# Side-chain changes in a nanobody designed against a RelE/ParE family toxin

The target is a type II toxin-antitoxin system RelE/ParE family toxin from Bacteroidota.

Target sequence: MADYAFLFVPIAANEYEEAFRWYEEKSVIAADGFIVAVQEAVNAVCTHPERYRNTYKNLRELTLKKYPFNLIYYIDELNKLIIIVSIYHHKRNPRRKYTKKR

Starting nanobody, numbered sequentially along the chain: QVKLEESGGGSVQTGGSLRLTCAASGRTRSIFAMGWFRQAPGKEREFVSGISWPSGSTGYADSVKGRFTISRDNAKNTVDLQMNSLKPEDTAIYYCAAKRSPVGLWPAESYDYWGQGTQVTVSS

Predicted starting complex, target first:
């Protein structure tokens, strides 16, 4: 279905595991939903790599449905890969409050 | 917990075909990828093929490219490996595996869940 494959860099994989573990400790339903939200976001960017806005240099980002995280990625067009560089929680990055334009 | 159950193994002559199926049960919504590994007597377990859940991207070991096809059925939580043009070198125990992590398809150590294995034997 999707034209691109994907790859999580180690930092992004760690961020995913940390968030999943946090939700799993609180609620199995929430943890399952988080995984599904990430899967849906990855599928969306693999299917439509250029649909989502360029926010820094070659980085693009997409907000997860129902979860306060952004998936941050760039496109490796030569290899037809989506490189996911972060699963980023809105409240953990002070830089984030300036991107919403006060 | 995810449980994996393989089926479809057996004996076939060189040039024949087999279709392996892996059925996943339990908390299957957390699966990011599933794959097949094989282990021949006296050899290390090796990657055969894998498929990611989010994109449907597939990977194949060079030794099976063009002969094997991996596919998935999300409704049934199954992954199939269609094995065509089988050779005696394909003789092995085939293991289904699944992972919760988005880290690549190839390293066996990245897989969290493993089936019991099914024997595939290809005779001359």
């Amino acid at each position: 279905m999707a034209d691109y494959a994907f790859l999580f860099v180690p930092i992004a994989a760690n961020e995913y595991e940390e968030a999943f573990r946090w939700y799993e400790e609180k609620s199995v339903i929430a943890a399952d939903g988080f995984i599904v939200a990430v899967q849906e976001a990855v599928n969306a960017v693999c299917t439509h790599p250029e649909r989502y806005r360029n926010t820094y240099k070659n980085l693009r980002e997409l907000t997860l449905k129902k979860y306060p995280f952004n998936l941050i990625y760039y496109i490796d067009e030569l290899n037809k890969l989506i490189i996911i560089v972060s699963i980023y929680h809105h409240k953990r990055n002070p830089r984030r409050k300036y991107t919403k334009k006060r | 917990q995810v449980k994996l159950e393989e089926s479809g193994g057996g004996s076939v002559q060189t040039g024949g075909s087999l279709r392996l199926t892996c059925a996943a049960s339990g908390r299957t919504r957390s699966i990011f990828a599933m794959g097949w590994f094989r282990q021949a007597p006296g050899k290390e377990r090796e990657f055969v093929s894998g498929i990611s859940w989010p994109s449907g991207s597939t990977g194949y070991a060079d030794s099976v490219k063009g002969r094997f096809t991996i596919s998935r059925d999300n409704a049934k939580n199954t992954v199939d490996l269609q094995m065509n043009s089988l050779k005696p070198e394909d003789t092995a125990i085939y293991y289904c595996a699944a992972k919760r992590s988005p880290v690549g398809l190839w390293p066996a150590e990245s897989y969290d869940y493993w089936g019991q294995g099914t024997q595939v034997t290809v005779s001359s």

All structures and binding outcomes described here come from prediction, and none has been measured.

Step 1. The change P54T replaces a CDR2 proline that rests against the target's Phe6, Gln39 and Val42. Predicted binding is reduced, and the starting design remains the baseline. The variant has no reliable placement on the target, so its contacts cannot be read. Proline's ring may both fit this largely nonpolar patch and hold the loop in shape, which the polar, more flexible threonine would do less well.

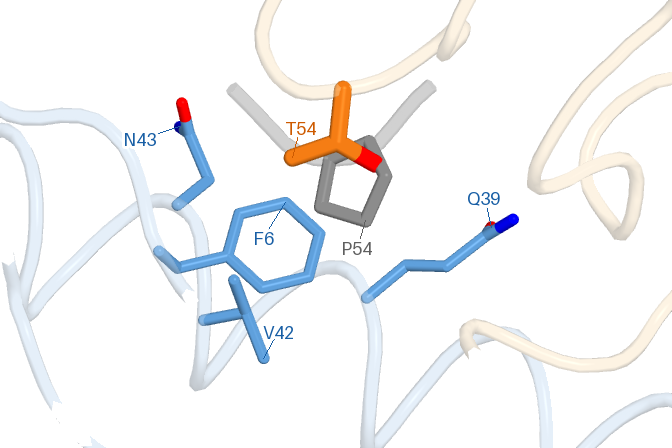
P54T beside target Phe6, Gln39, Val42 and Asn43, with the old side chain gray, the new one orange and target residues blue. Dashes in these pictures mark polar contacts in a single prediction; the description keeps to bonds found in a majority of the models.

Step 2. In CDR1, S30N alters a serine that only grazes the target's Ile35. The modelled interaction gets weaker, and the change is dropped. No dependable binding arrangement emerges. One possibility is that a polar amide is poorly suited to the hydrocarbon surface of isoleucine, which offers it no hydrogen bond.

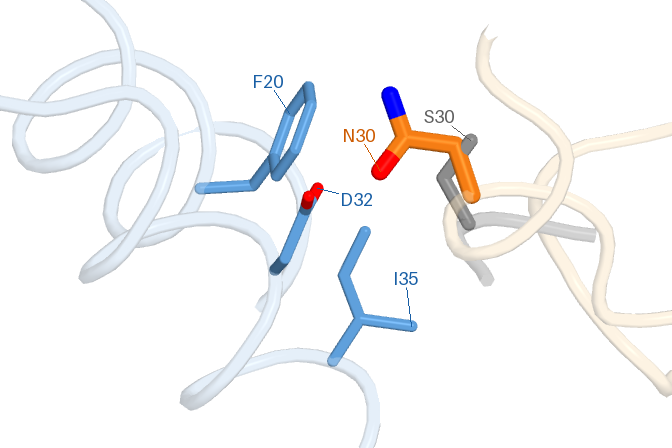
S30N laid onto the baseline pose, near target Phe20, Asp32 and Ile35.

Step 3. V103N puts asparagine in place of a CDR3 valine that makes faint contact with the target's Ala13. Predicted binding is improved, and the variant becomes the baseline. Asn103 touches Ala13 just as lightly, so the contacts do not explain the gain. A polar group may simply be more comfortable at the rim of the interface.

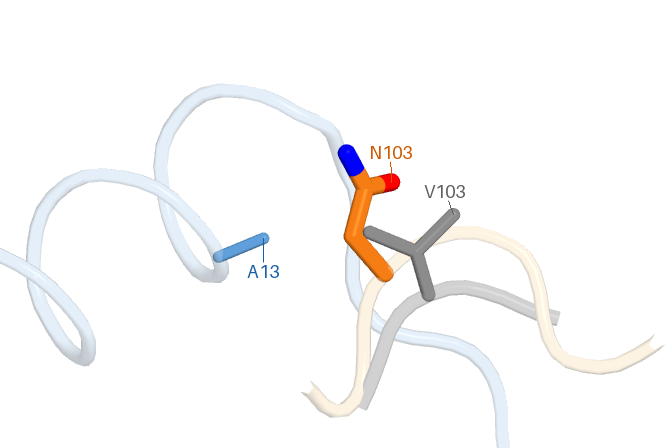
V103N next to target Ala13.

Step 4. Two serines are enlarged together by S52L and S101Y. The binder's Ser52, in CDR2, lies against target Phe6, while its Ser101, in CDR3, brushes target Tyr16 and Glu17. The pair reduces predicted binding and is not kept. The position of the nanobody becomes uncertain. Either larger side chain could crowd the interface, but their effects cannot be separated.

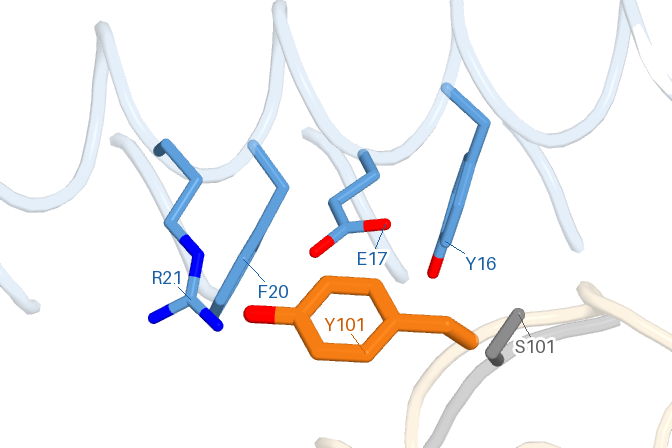
S101Y with target Tyr16, Glu17, Phe20 and Arg21.

Step 5. S30D introduces a negative charge at the binder's Ser30, which in the current baseline sits against target Ile35. The modelled interaction gets much weaker, so serine stays. As with asparagine, no trustworthy complex is obtained. A carboxylate is costly to strip of water beside a nonpolar surface, and the target's Asp32 may also repel it, which would fit the larger loss.

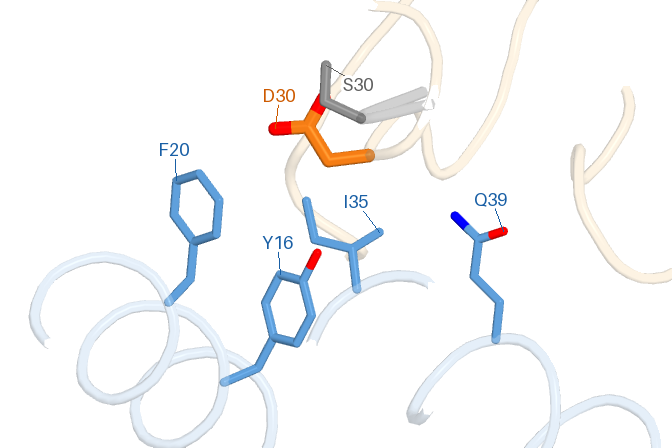
S30D superimposed on the baseline pose, with target Tyr16, Phe20, Ile35 and Gln39.

Step 6. S30L and S57N are made together, replacing the CDR1 serine against target Ile35 and a CDR2 serine that scarcely reaches target Ala5. Predicted binding is greatly improved, and both changes enter the baseline. Leu30 now lies against the target's Phe20, and Asn57 makes firmer contact with Ala5. Elsewhere, the binder's Arg29 settles against target Asp32, while its Arg100 gives up contact with Phe20 and a backbone hydrogen bond to Tyr16. Leucine on an aromatic ring is a plausible hydrophobic gain, consistent with the two polar replacements at this position, although neither change can be credited alone.

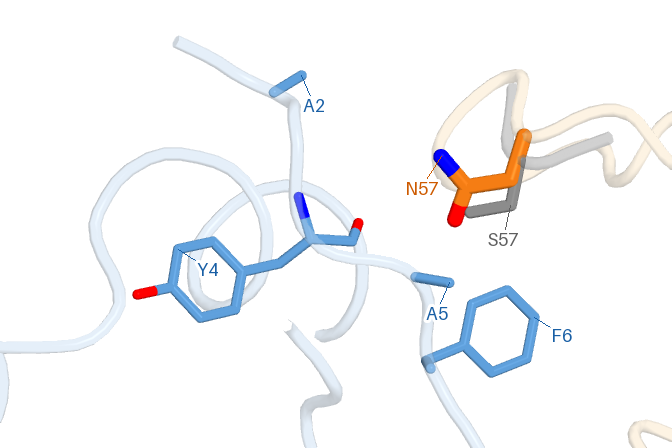
S57N alongside target Ala2, Tyr4, Ala5 and Phe6.

Step 7. R100N and S101V alter adjacent CDR3 residues. In this baseline Arg100 forms a salt bridge with the target's Glu17, which Ser101 touches only lightly. Predicted binding falls sharply, and both changes are discarded. The variant cannot be placed with confidence. Asparagine has neither the charge nor the reach to keep the salt bridge, a likely cost, though the branched valine may also disturb the loop.

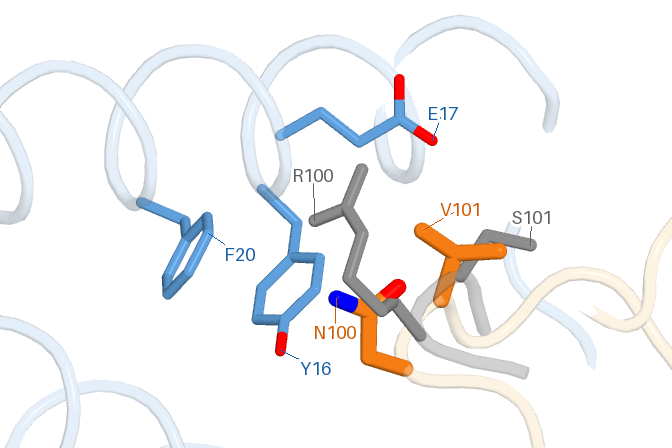
R100N and S101V facing target Tyr16, Glu17 and Phe20.

Step 8. Within CDR2, P54V replaces the proline against target Phe6, Gln39 and Val42, and N57M replaces the asparagine against target Ala5. The modelled interaction becomes far weaker, and the baseline stands. Val54 keeps Phe6 and Val42 but loses Gln39, while Met57 still meets Ala5. The binder's Ser52 leaves Phe6, and its Arg29 gains a backbone hydrogen bond to Gln39. These shifts suggest that hydrophobic character alone does not preserve the fit of the loop, with either change possibly responsible.

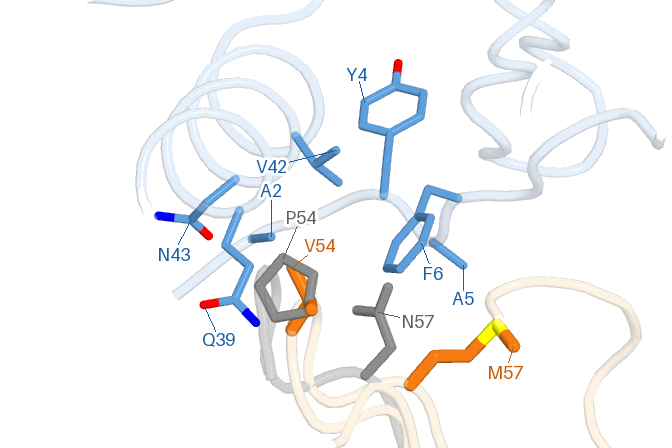
P54V and N57M among target Ala2, Tyr4, Ala5, Phe6, Gln39, Val42 and Asn43.

Step 9. S55G and L105G each remove a side chain. Ser55 in CDR2 contacts the target's Cys46, whereas Leu105 in CDR3 has no persistent partner on the target. Predicted binding is improved, and both glycines are carried forward. Gly55 makes a backbone hydrogen bond to target Asn43, the binder's Asn57 gains contact with Phe6, and Gly105 remains out of contact. Glycine allows backbone angles that other residues disfavor and may let CDR2 sit closer, but an indirect contribution from L105G cannot be excluded.

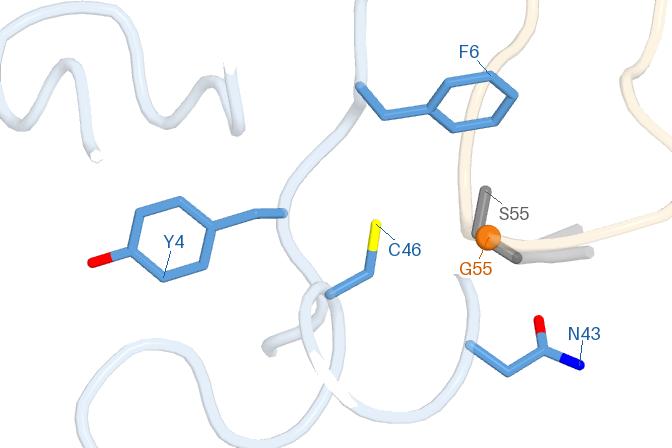
S55G near target Tyr4, Phe6, Asn43 and Cys46.

Step 10. R29A and F32S shorten two CDR1 residues. Arg29 lies along the target's Asp32 and Val36, and Phe32 nestles among its Phe6, Phe8, Tyr16 and Gln39. A large reduction in predicted binding follows, and neither change is kept. Ala29 retains only Asp32, and Ser32 has no stable contact. The binder also loses the hydrogen bond from Gly55 to Asn43 and the contact of Pro102 with Ala13. Taking a ring out of an aromatic cluster is the likelier cause, although the two changes are not tested separately.

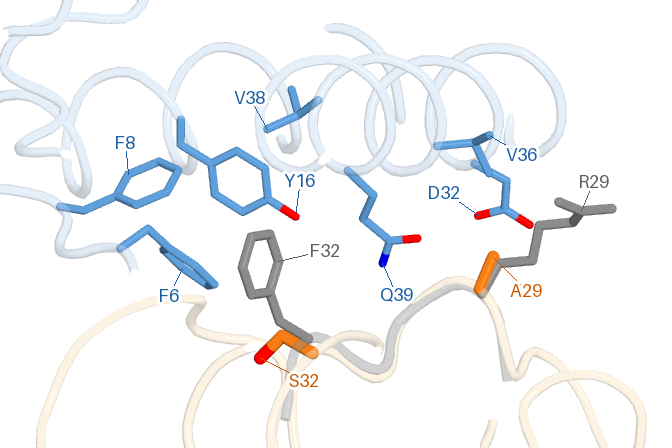
F32S and R29A with target Phe6, Phe8, Tyr16, Asp32, Val36, Val38 and Gln39.

Step 11. P54G removes the ring that meets target Phe6, Gln39 and Val42. Its companion, N57S, shortens an asparagine that now contacts target Ala5 and Phe6 and hydrogen-bonds to the Phe6 backbone. The modelled interaction is much weaker, leaving the baseline as it is. No reliable pose is found. Consecutive glycines at binder positions 54 and 55 may make CDR2 too mobile, and serine may be too short to reach the target's strand.

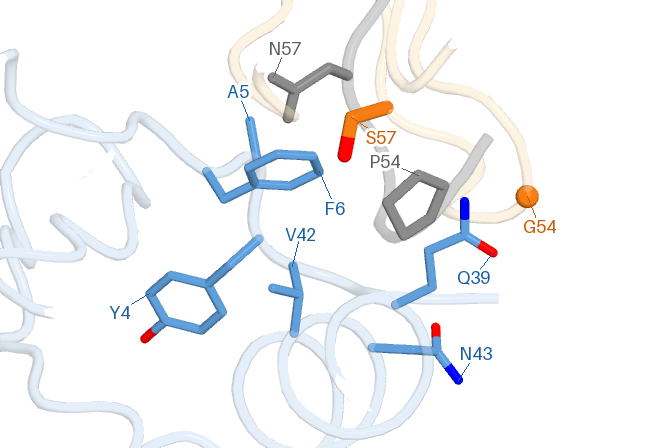
P54G and N57S beside target Tyr4, Ala5, Phe6, Gln39, Val42 and Asn43.

Step 12. W53F changes a CDR2 tryptophan that just skims target Gln39, and P102R changes a CDR3 proline seated against target Phe8, Ala13 and Tyr16. Together they greatly reduce predicted binding and are set aside. How the variant would sit is unresolved. A long, charged arginine seems ill suited to the proline's nonpolar seat, though the tryptophan could matter for the shape of its own loop.

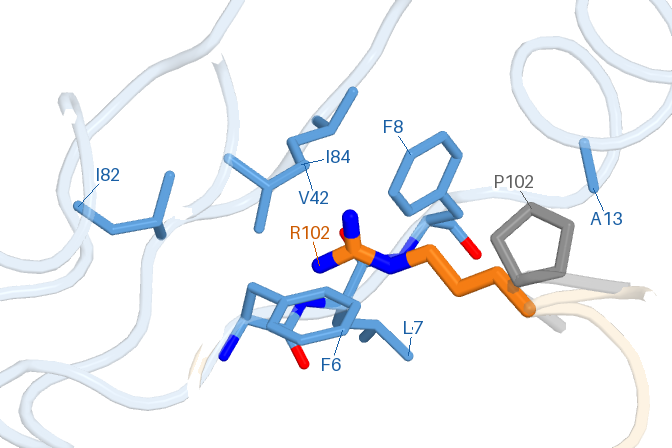
P102R laid onto the baseline pose, with target Phe6, Leu7, Phe8, Ala13, Val42, Ile82 and Ile84.

Step 13. I31L alters a CDR1 residue whose backbone hydrogen-bonds to target Gln39, while P54H replaces the proline against target Phe6, Gln39 and Val42. Predicted binding is markedly reduced, so the baseline is retained. Leu31 hardly reaches Gln39. His54 keeps Phe6 but trades its other partners for Cys46 and a hydrogen bond to the backbone of target Tyr4. The binder's Trp53 gains Gln39 and its Arg100 gains Phe20, but Phe32 loses Phe6 and Phe8, and Gly55 loses its bond to Asn43. The pair appears to gain scattered contacts at the expense of the aromatic core.

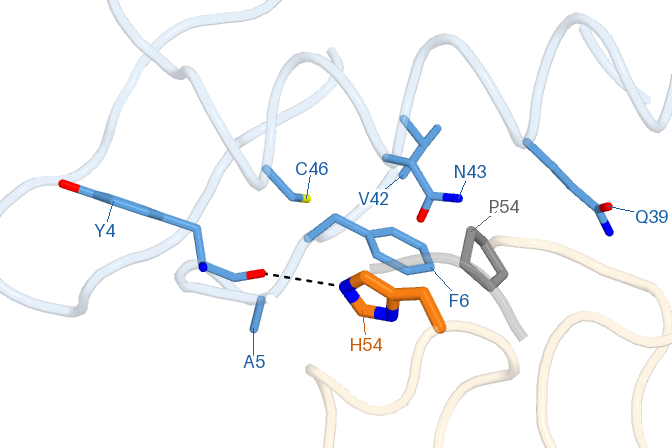
P54H among target Tyr4, Ala5, Phe6, Gln39, Val42, Asn43 and Cys46.

Step 14. L30F substitutes an aromatic ring for the binder's leucine against target Phe20. The modelled interaction gets far weaker, and leucine stays. Phe30 still contacts Phe20, and the binder's Ser101 even gains a hydrogen bond to Glu17, so the contacts do not account for the loss. The site may suit an aliphatic side chain better than a larger, rigid ring.

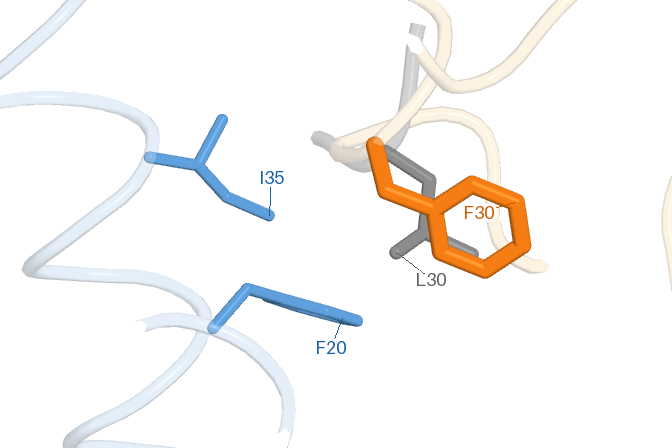
L30F with target Phe20 and Ile35.

Step 15. G55K adds a long, charged side chain where the binder's backbone hydrogen-bonds to target Asn43. Predicted binding drops steeply, and the change is rejected. Lys55 contacts the target's Ala2, Asn43 and Cys46 and hydrogen-bonds to Asn43 and Thr47, while the binder's Pro54 also reaches Asn43. However, the backbone bond gives way, and the salt bridge from Arg100 to target Glu17 disappears. A side chain here may shift the whole nanobody enough to disturb distant contacts.

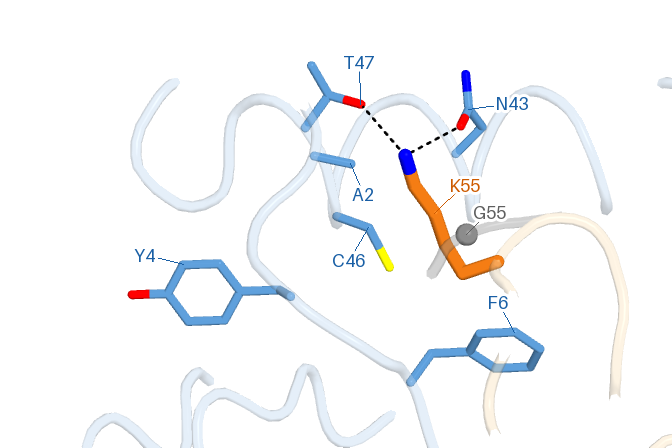
G55K near target Ala2, Tyr4, Phe6, Asn43, Cys46 and Thr47.

Step 16. N57F replaces the CDR2 asparagine that lies on target Ala5 and Phe6 and bonds to the Phe6 backbone. The result is a much weaker modelled interaction, and asparagine is kept. Phe57 spreads across the target's Ala2, Tyr4, Ala5, Phe6 and Cys46, but its ring cannot supply the hydrogen bond. Broader contact apparently does not make up for a compact polar fit at the strand.

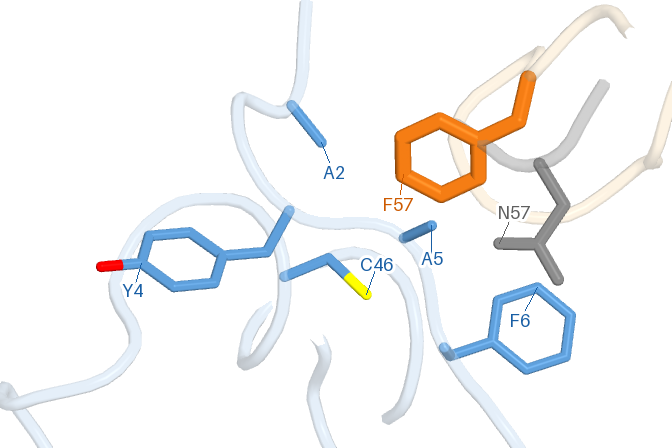
N57F against target Ala2, Tyr4, Ala5, Phe6 and Cys46.

Step 17. N57K puts lysine at the same binder position, in place of the asparagine that contacts target Ala5 and Phe6 and the Phe6 backbone. Predicted binding is greatly reduced, and the baseline is again retained. Lys57 preserves these contacts, including the hydrogen bond, so they leave the result unexplained. Its charge and flexibility may carry a cost, and the hydrogen bond alone is evidently insufficient.

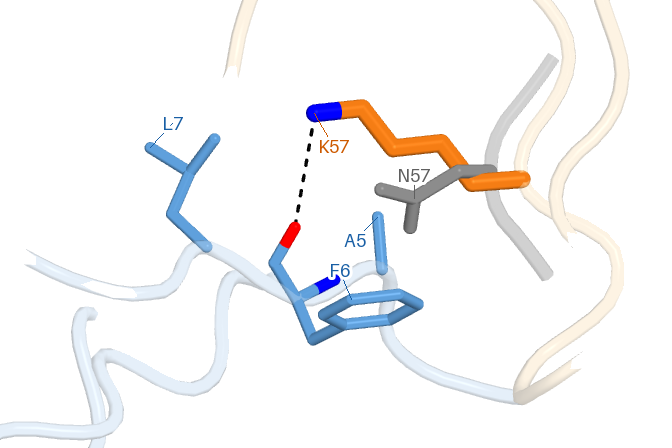
N57K beside target Ala5, Phe6 and Leu7.

The best design overall is the baseline from step 9, carrying S30L, S55G, S57N, V103N and L105G. Its interface is modelled with confidence, and its predicted binding is greatly improved over the start.

Final sequence: QVKLEESGGGSVQTGGSLRLTCAASGRTRLIFAMGWFRQAPGKEREFVSGISWPGGNTGYADSVKGRFTISRDNAKNTVDLQMNSLKPEDTAIYYCAAKRSPNGGWPAESYDYWGQGTQVTVSS

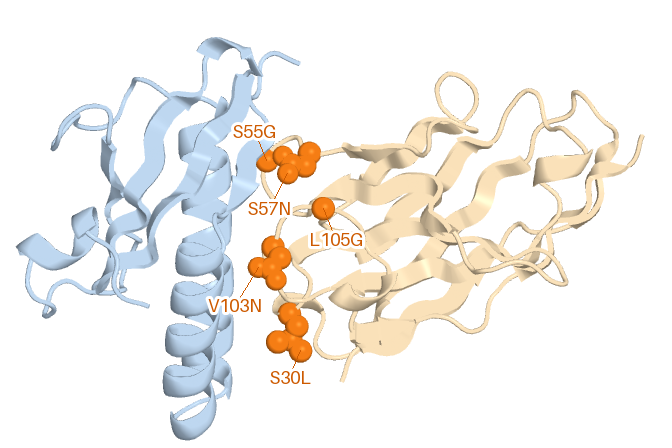
The final complex, with the target pale blue, the binder pale orange and side chains that differ from the start as orange spheres.

The predictions favor a binder that covers the nonpolar surface between the target's Phe6 and Phe8 strand and its helices. An aromatic Phe32 sits among target Phe6, Phe8, Tyr16 and Gln39, flanked by compact rings: Pro54 against Phe6, Gln39 and Val42, and Pro102 against Phe8, Ala13 and Tyr16. Every variant lacking one of these fares worse, although only Pro54 is changed alone. Binder position 30 favors a medium aliphatic side chain against target Phe20.

Around this core, the predictions favor a small Ser52 against target Phe6, glycine at 55 for a backbone bond to Asn43, and a short, neutral amide at 57 for the Phe6 backbone. The backbone of the binder's Ile31 bonds to Gln39. Arginines serve the target's acidic patches, with Arg27 bridging to Glu24 and Asp32, Arg100 bridging to Glu17, and Arg29 lying along Asp32 and Val36. The changes to avoid are asparagine, aspartate or phenylalanine at binder position 30, loss of the core rings, and long or bulky side chains at 55 and 57, where even added contacts accompany weaker predicted binding.